# Mutating a minibinder against a DUF86 domain-containing protein

An isoleucine lay in the middle of the binding site, a nonpolar side chain on a largely helical surface that also carried arginines and aspartates. The target was a DUF86 domain-containing protein from a Dehalococcoidia bacterium, and its partner was an 89-residue minibinder.

Target sequence: MYNNQRDWRLRLSDIRDSAEKVLRYVQGMDFDTFSQDQRTIDAVIRNFEIIGEAARHVPDEFKSAHSHISWRETTRMRNRLIHGYFGVNVAIVWDTIVNDLPPLLSSIRELVESHPYTTDHN

Starting binder sequence: SFEEALEEVRRHPEETLEELAAEMQAMVDDPNPPKEERRRRKRIHLLFIQLNYIARQQDKAFAPYLHRAARLYNRFAARHLTDDELLED

In silico complex, binder last:
Amino acid sequence: MYNNQRDWRLRLSDIRDSAEKVLRYVQGMDFDTFSQDQRTIDAVIRNFEIIGEAARHVPDEFKSAHSHISWRETTRMRNRLIHGYFGVNVAIVWDTIVNDLPPLLSSIRELVESHPYTTDHN
Amino acid sequence: SFEEALEEVRRHPEETLEELAAEMQAMVDDPNPPKEERRRRKRIHLLFIQLNYIARQQDKAFAPYLHRAARLYNRFAARHLTDDELLED
């Protein structure tokens, strides 16, 4: 038997927190600065892994009710960016940060606010 | 040679982007045998390597082409590749 699983509403907070970290890490950078900063690139990729794992644990019923979020793309975010064809392609990572992450964060913030986490009624 | 290929990309970046888009679209449209799919994936990969190499070693004026290629790939990968395809070479 497996243990009790983490409340899926906390998974929404995990997505939000990691997305916010990524945007904070690259704040004020342009692509040239980002592409030369391997430490920041690695930290971004790590947070993409956290986002993907958290999204995988959101219930399918909830995902279906909020299909304006690309849950499939979010769940697979790390795998898409670390694909063996390209290795870690910095431009693909940057494009994801600039074009995909802000709308995801905006949507996730709304969901977190409308589905507050509670630890226990007992 | 590798350097001759890079020079062609440098001189004709719009043509390189058009080829990249065409290869990606053909993978969706073409009822391909596995050999043709592998050829297209390798070509897409090579075009990205060439664009990235020039963008990192050349004037920043080339970076916009690399960014356009990255956006194109992200749209293609989001719509047309499975996890297994994304993880495999």

Nothing here was measured; every structure and every effect on binding was predicted. Each trial was built on and compared with the best design so far, called the parent sequence. Mutations were always in the binder, and residues of the target are marked as such.

## Trial 1: L87->T

L87, in helix 5, rested against target N79. For the complex, L87->T was predicted to be an affinity-reducing change. Threonine still reached target N79, so the contacts did not explain the loss, though the shorter, more polar side chain may have covered that spot less well.

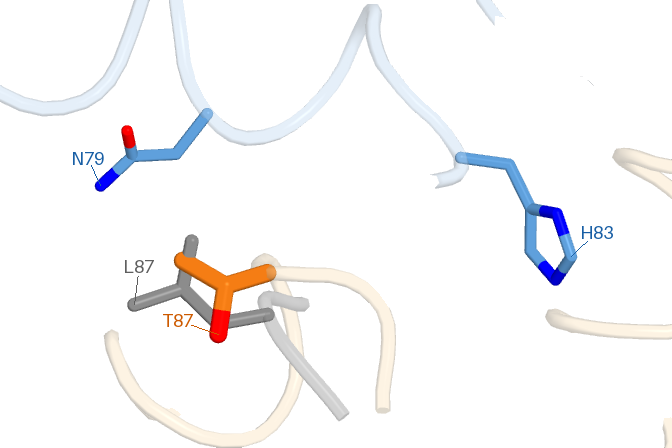
L87->T, with the old side chain in gray, the new one in orange, and target N79 and H83 in blue. Dashes in these pictures mark polar contacts in a single prediction; the discussion ignores those that don't recur across predictions.

## Trial 2: A70->S

A70, in helix 4, sat against target A91 and I92. Predicted affinity following A70->S turned out much lower. Serine kept target A91 and hydrogen-bonded to target N89, but left target I92. Some contacts formed elsewhere, while binder L66 lost target F31 and A91. A hydroxyl probably suited this nonpolar patch poorly and disturbed the seating of the helix.

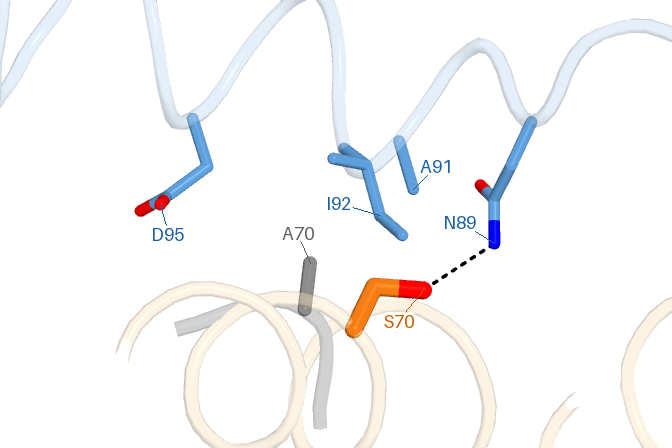
A70->S beside target N89, A91, I92 and D95.

## Trial 3: I44->L, L66->A, E85->F, L87->V

L66, in helix 4, lay against target F31 and A91, and L87 met target N79. I44 and E85 had no lasting contact. The modelled result for binding was a large loss relative to the parent sequence. The variant could not be placed reliably on the target. Trimming both leucines plausibly removed useful packing, but no mutation was isolated.

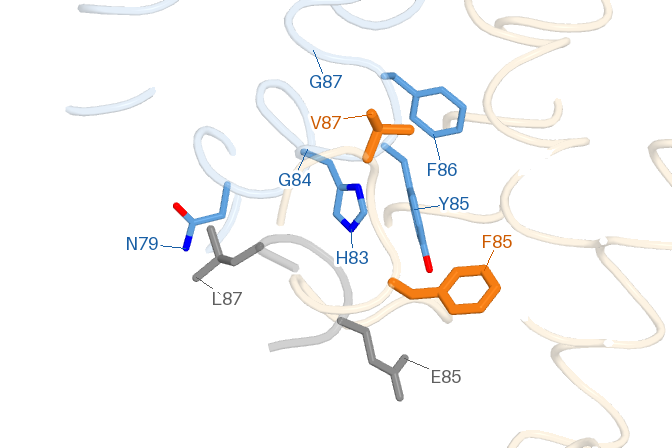
L87->V and E85->F, laid onto the earlier pose, near target N79 and H83 through G87.

## Trial 4: L66->Q, A70->V, L81->Y

L66 and A70 together covered target F31, A91 and I92, while the backbone of loop residue L81 hydrogen-bonded to target R72. Computed for these mutations: much weaker binding. No dependable complex emerged. Added polarity at 66 or crowding at 70 could have spoiled the nonpolar patch, and the tyrosine may also have contributed.

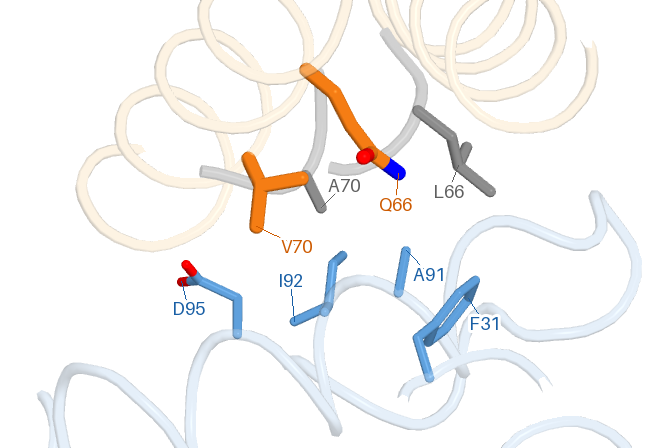
A70->V and L66->Q with target F31, A91, I92 and D95.

## Trial 5: N74->H, D83->K, L86->F, L87->A

N74, in helix 4, hydrogen-bonded to target D95, T96 and the backbone of target I92. In helix 5, D83 formed a salt bridge with target R76, L86 touched target N79 and R80, and L87 touched target N79. The takeaway was that predicted binding deteriorated sharply. The binder's placement became uncertain. Likely contributors included a positive lysine facing an arginine and a histidine ring unable to reproduce the amide's hydrogen bonds.

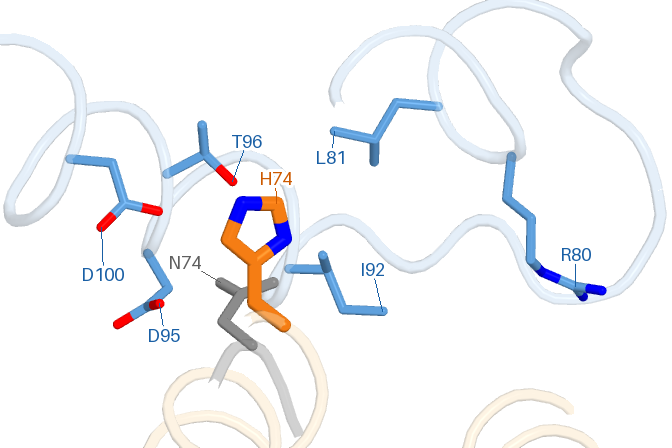
N74->H among target R80, L81, I92, D95, T96 and D100.

## Trial 6: L66->K, R71->H, L81->S

R71, in helix 4, formed salt bridges with target D95 and D100 and lay along target N99. L66 touched target F31 and A91, and the L81 backbone bonded to target R72. The prediction flagged an affinity loss. H71 hydrogen-bonded to target D95 but made no salt bridge, K66 kept only target F31, and S81 merely grazed target R72 and R76. New contacts from binder N52 and Y73 apparently did not make up for the lost charge pairing and packing.

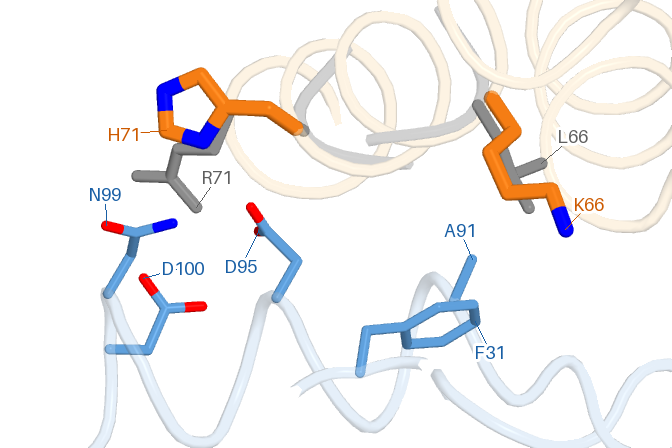
R71->H and L66->K with target F31, A91, D95, N99 and D100.

## Trial 7: R56->T

R56, in helix 3, only brushed target S35. In the modelled complex, R56->T was an affinity-enhancing change. Threonine settled against target N89, suggesting that an uncharged side chain able to pack served better than a flexible, mostly idle arginine. This variant became the parent sequence.

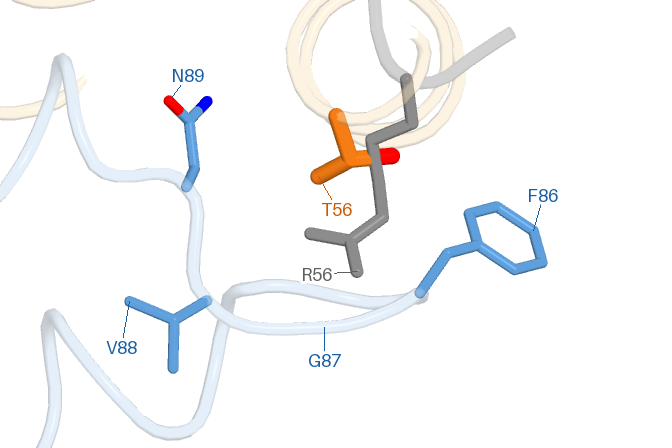
R56->T, with the old binder laid onto the new pose, near target F86, G87, V88 and N89.

## Trial 8: Y53->M, A70->Q, R71->K, Y73->K

Y53, in helix 3, touched target F86. In helix 4, A70 met target A91, I92 and D95, R71 paired with target D95 and D100, and Y73 leaned on target R80 and I92. Computed affinity turned out far lower, and no trustworthy arrangement was found. Glutamine may have been too large at 70, and lysine at 73 would have brought positive charge near target R80.

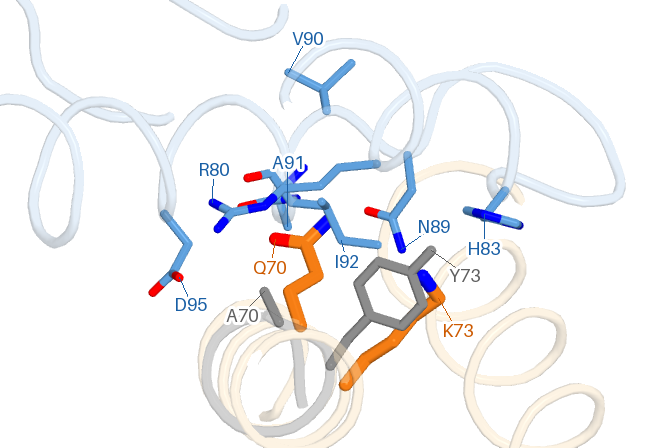
A70->Q and Y73->K, laid onto the earlier pose, with target residues including R80, A91, I92 and D95.

## Trial 9: I49->W, R71->N, Y73->Q, T82->D

I49, in helix 3, grazed target F86, and loop residue T82 grazed target R72 and R76. R71 paired with target D95 and D100, and Y73 lay on target R80 and I92. Predicted binding showed a heavy loss against the parent sequence.

The binder shifted. W49 spread over target I82, H83, F86 and N89, and D82 formed a salt bridge with target R72. However, N71 kept only target D95, with no salt bridge, Q73 lost target R80, and N74 lost its bond to the backbone of target I92. The damage along helix 4 probably outweighed the additions.

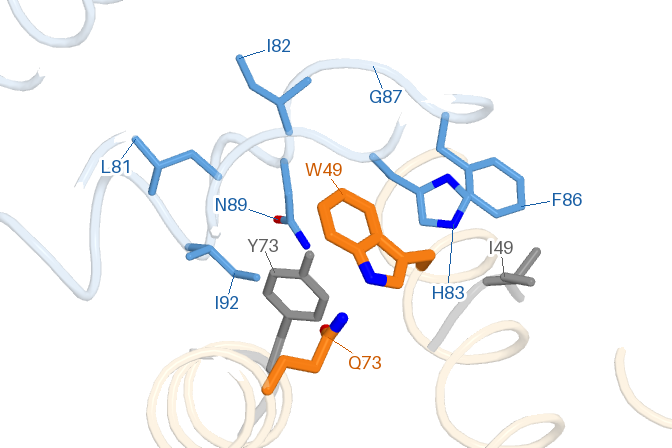
I49->W and Y73->Q, with the old binder laid onto the new pose, near target I82, H83, F86, N89 and I92.

## Trial 10: A21->I, T56->W, D89->N

T56 touched target N89, whereas A21 in helix 2 and the binder's terminal D89 had no persistent contact. Computed for this set: much tighter binding.

In a shifted pose, W56 lay against target F31 and D32. Binder I49 gained target V88 and I92, and L46 gained target H83, although A70 lost target I92. I21 stayed off the interface, and binder N89 only skimmed target H83. The broad tryptophan ring beside a phenylalanine was the likeliest cause, but it was not tested alone. All three mutations were carried forward.

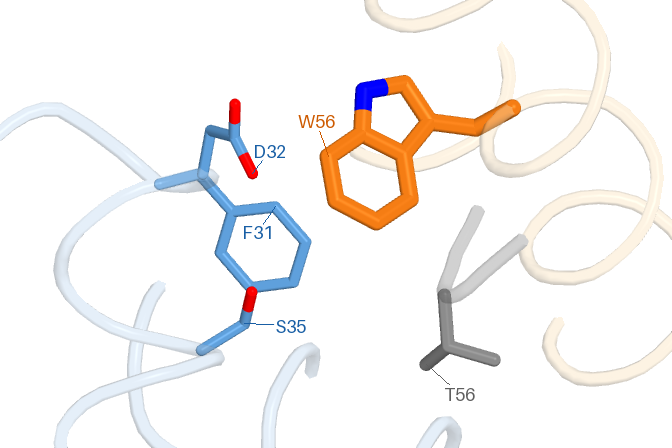
T56->W, with the old binder laid onto the new pose, beside target F31, D32 and S35.

## Trial 11: K60->D

K60, in helix 4, formed a salt bridge with target D32. The takeaway for K60->D was that expected binding deteriorated greatly. Aspartate found no stable partner, and helix 3 rearranged its contacts, with I49 trading target V88 and I92 for target F86. Reversing the charge probably turned attraction to target D32 into repulsion.

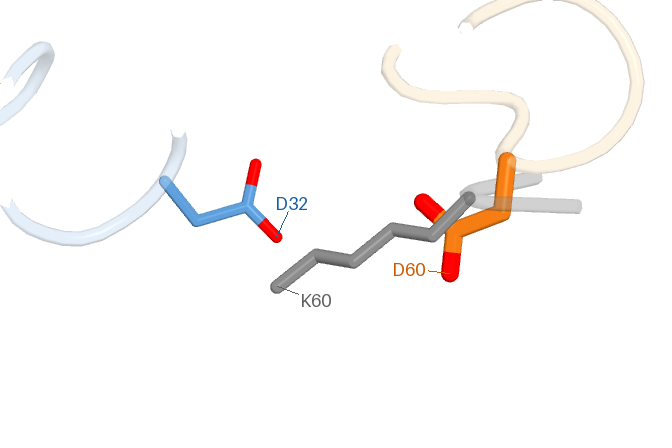
K60->D with target D32.

## Trial 12: Y53->R, Y73->K, L86->S, L87->Y

Y53 now touched target F31 and G87, and Y73 touched target I92. L86 met target R76 and N79, and L87 met target N79. These mutations were flagged for a large predicted affinity loss. With no reliable pose, the cause stayed open, though replacing aromatic and leucine surfaces with charged or small polar groups plausibly cost packing.

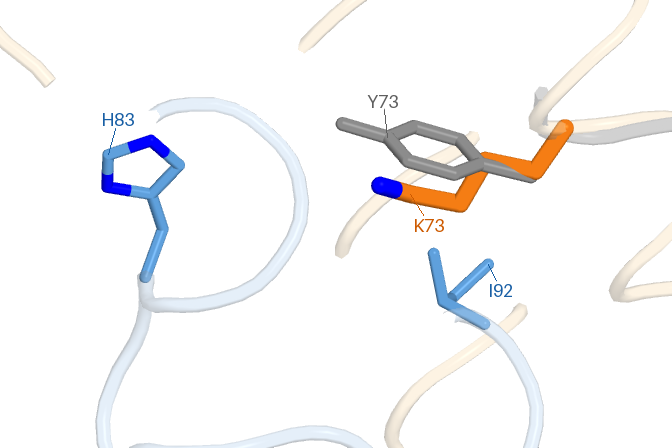
Y73->K with target H83 and I92.

## Trial 13: E18->K, H45->M, T82->D, N89->Q

E18 in helix 2 and H45 in helix 3 made no sustained contact. T82 brushed target R72 and R76, and binder N89 brushed target H83. For the complex, the combination was computed to enhance affinity.

Q89 rested on target H83 and hydrogen-bonded to its backbone. Y73 gained packing and a hydrogen bond to the backbone of target R80, and L46 moved from target H83 to I82. K18 and M45 stayed off the interface, and D82 remained marginal. Glutamine's longer reach may have helped, as may an acid near the target arginines, but their effects were not separated. All four entered the parent sequence.

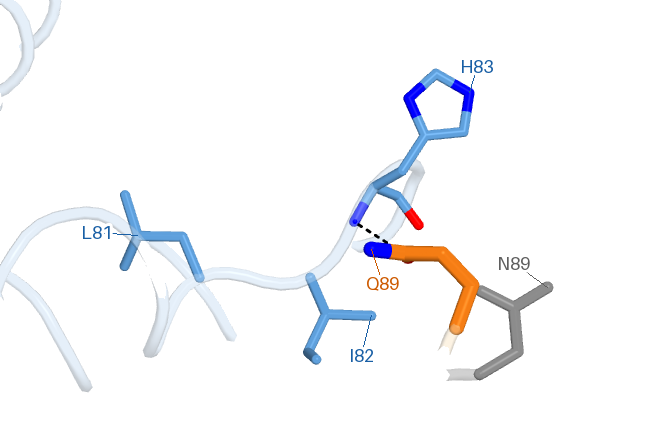
Binder N89->Q with target L81, I82 and H83.

## Trial 14: L81->V

Binder L81 hydrogen-bonded through its backbone to target R72 and R76. Modelled affinity following L81->V turned out lower. Valine kept those bonds, but the A77 backbone lost its bond to target R76, and Q89 lost its bond to target H83. Valine branches close to the main chain and may have altered the loop's shape.

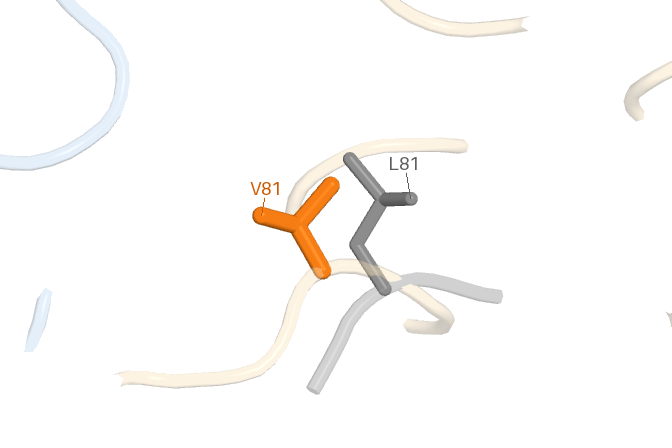
L81->V, with no target residue close enough to be drawn.

## Trial 15: K42->Y, Y73->E, D83->L

K42, in helix 3, grazed target I82. Y73 lay on target R80 and I92 and bonded to the backbone of target R80, and D83 paired with target R76. The predicted result for binding was a large loss relative to the parent sequence. E73 retained only target I92, L83 just skimmed target T75 and N79, and Y42 had no lasting partner. Losing both the tyrosine's contacts and the salt bridge was a likely explanation.

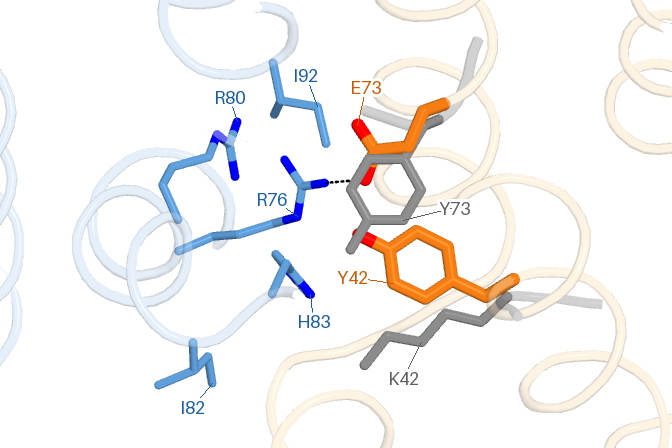
Y73->E and K42->Y with target R76, R80, I82, H83 and I92.

## Trial 16: Y53->F, A70->V, L87->D

Y53 touched target G87, A70 touched target A91, and L87 touched target N79. Computed for these mutations: far weaker binding. F53 kept its contact, D87 added a hydrogen bond to target N79, and V70 reached target A91, I92 and D95. Yet Y73 came away from target R80. Valine's bulk may have wedged helix 4 outward, although the other mutations could have shared the blame.

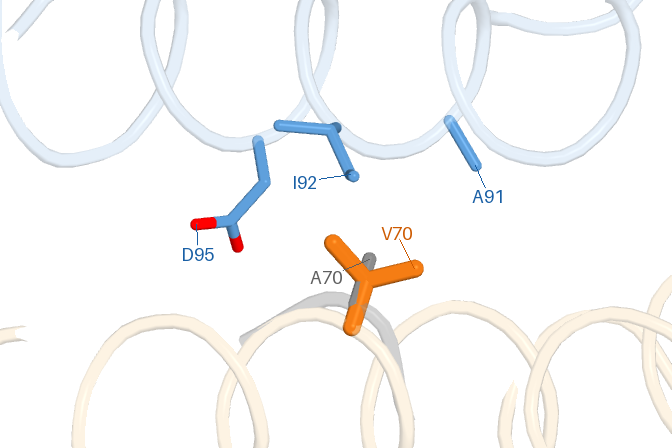
A70->V against target A91, I92 and D95.

## The resulting design

The best design came from trial 13 and was predicted to bind far better than the start. It carried E18->K, A21->I, H45->M, R56->W, T82->D and D89->Q.

Final binder sequence: SFEEALEEVRRHPEETLKELIAEMQAMVDDPNPPKEERRRRKRIMLLFIQLNYIAWQQDKAFAPYLHRAARLYNRFAARHLDDDELLEQ

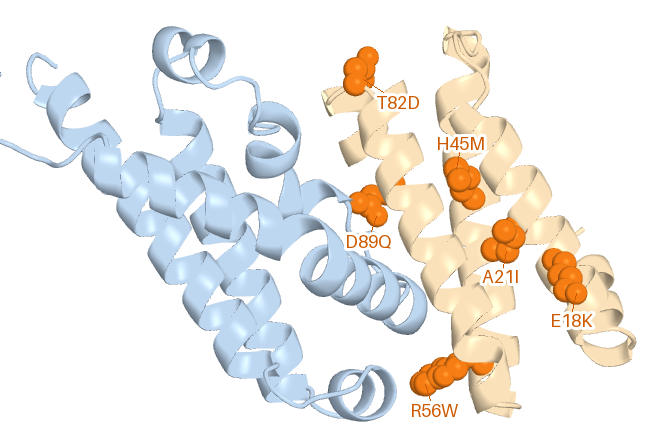
The final complex, with the target in pale blue, the binder in pale orange, and side chains that differ from the start as orange spheres.

## What this target wanted from a binder

The predictions favored an interface carried by binder helix 4. Single mutations gave the clearest support to a positive K60 opposite target D32 and a small, nonpolar A70 against target A91. Combined mutations suggested keeping hydrophobic L66 on target F31, R71 facing target D95 and D100, aromatic Y73 across target R80 and I92, and the N74 amide bonded to target I92, D95 and T96.

On the flanks, the predictions favored leucine at 81 and 87 and, less directly, nonpolar L86 and acidic D83 by target R76. A large aromatic at 56 and glutamine at 89 accompanied the gains, though neither was isolated.

The changes to avoid, by these predictions, were reversing or removing paired charges, adding polarity or bulk at 70, replacing the ring at 73, and shortening the interface leucines. New contacts elsewhere did not rescue variants that gave up the salt bridges of helix 4.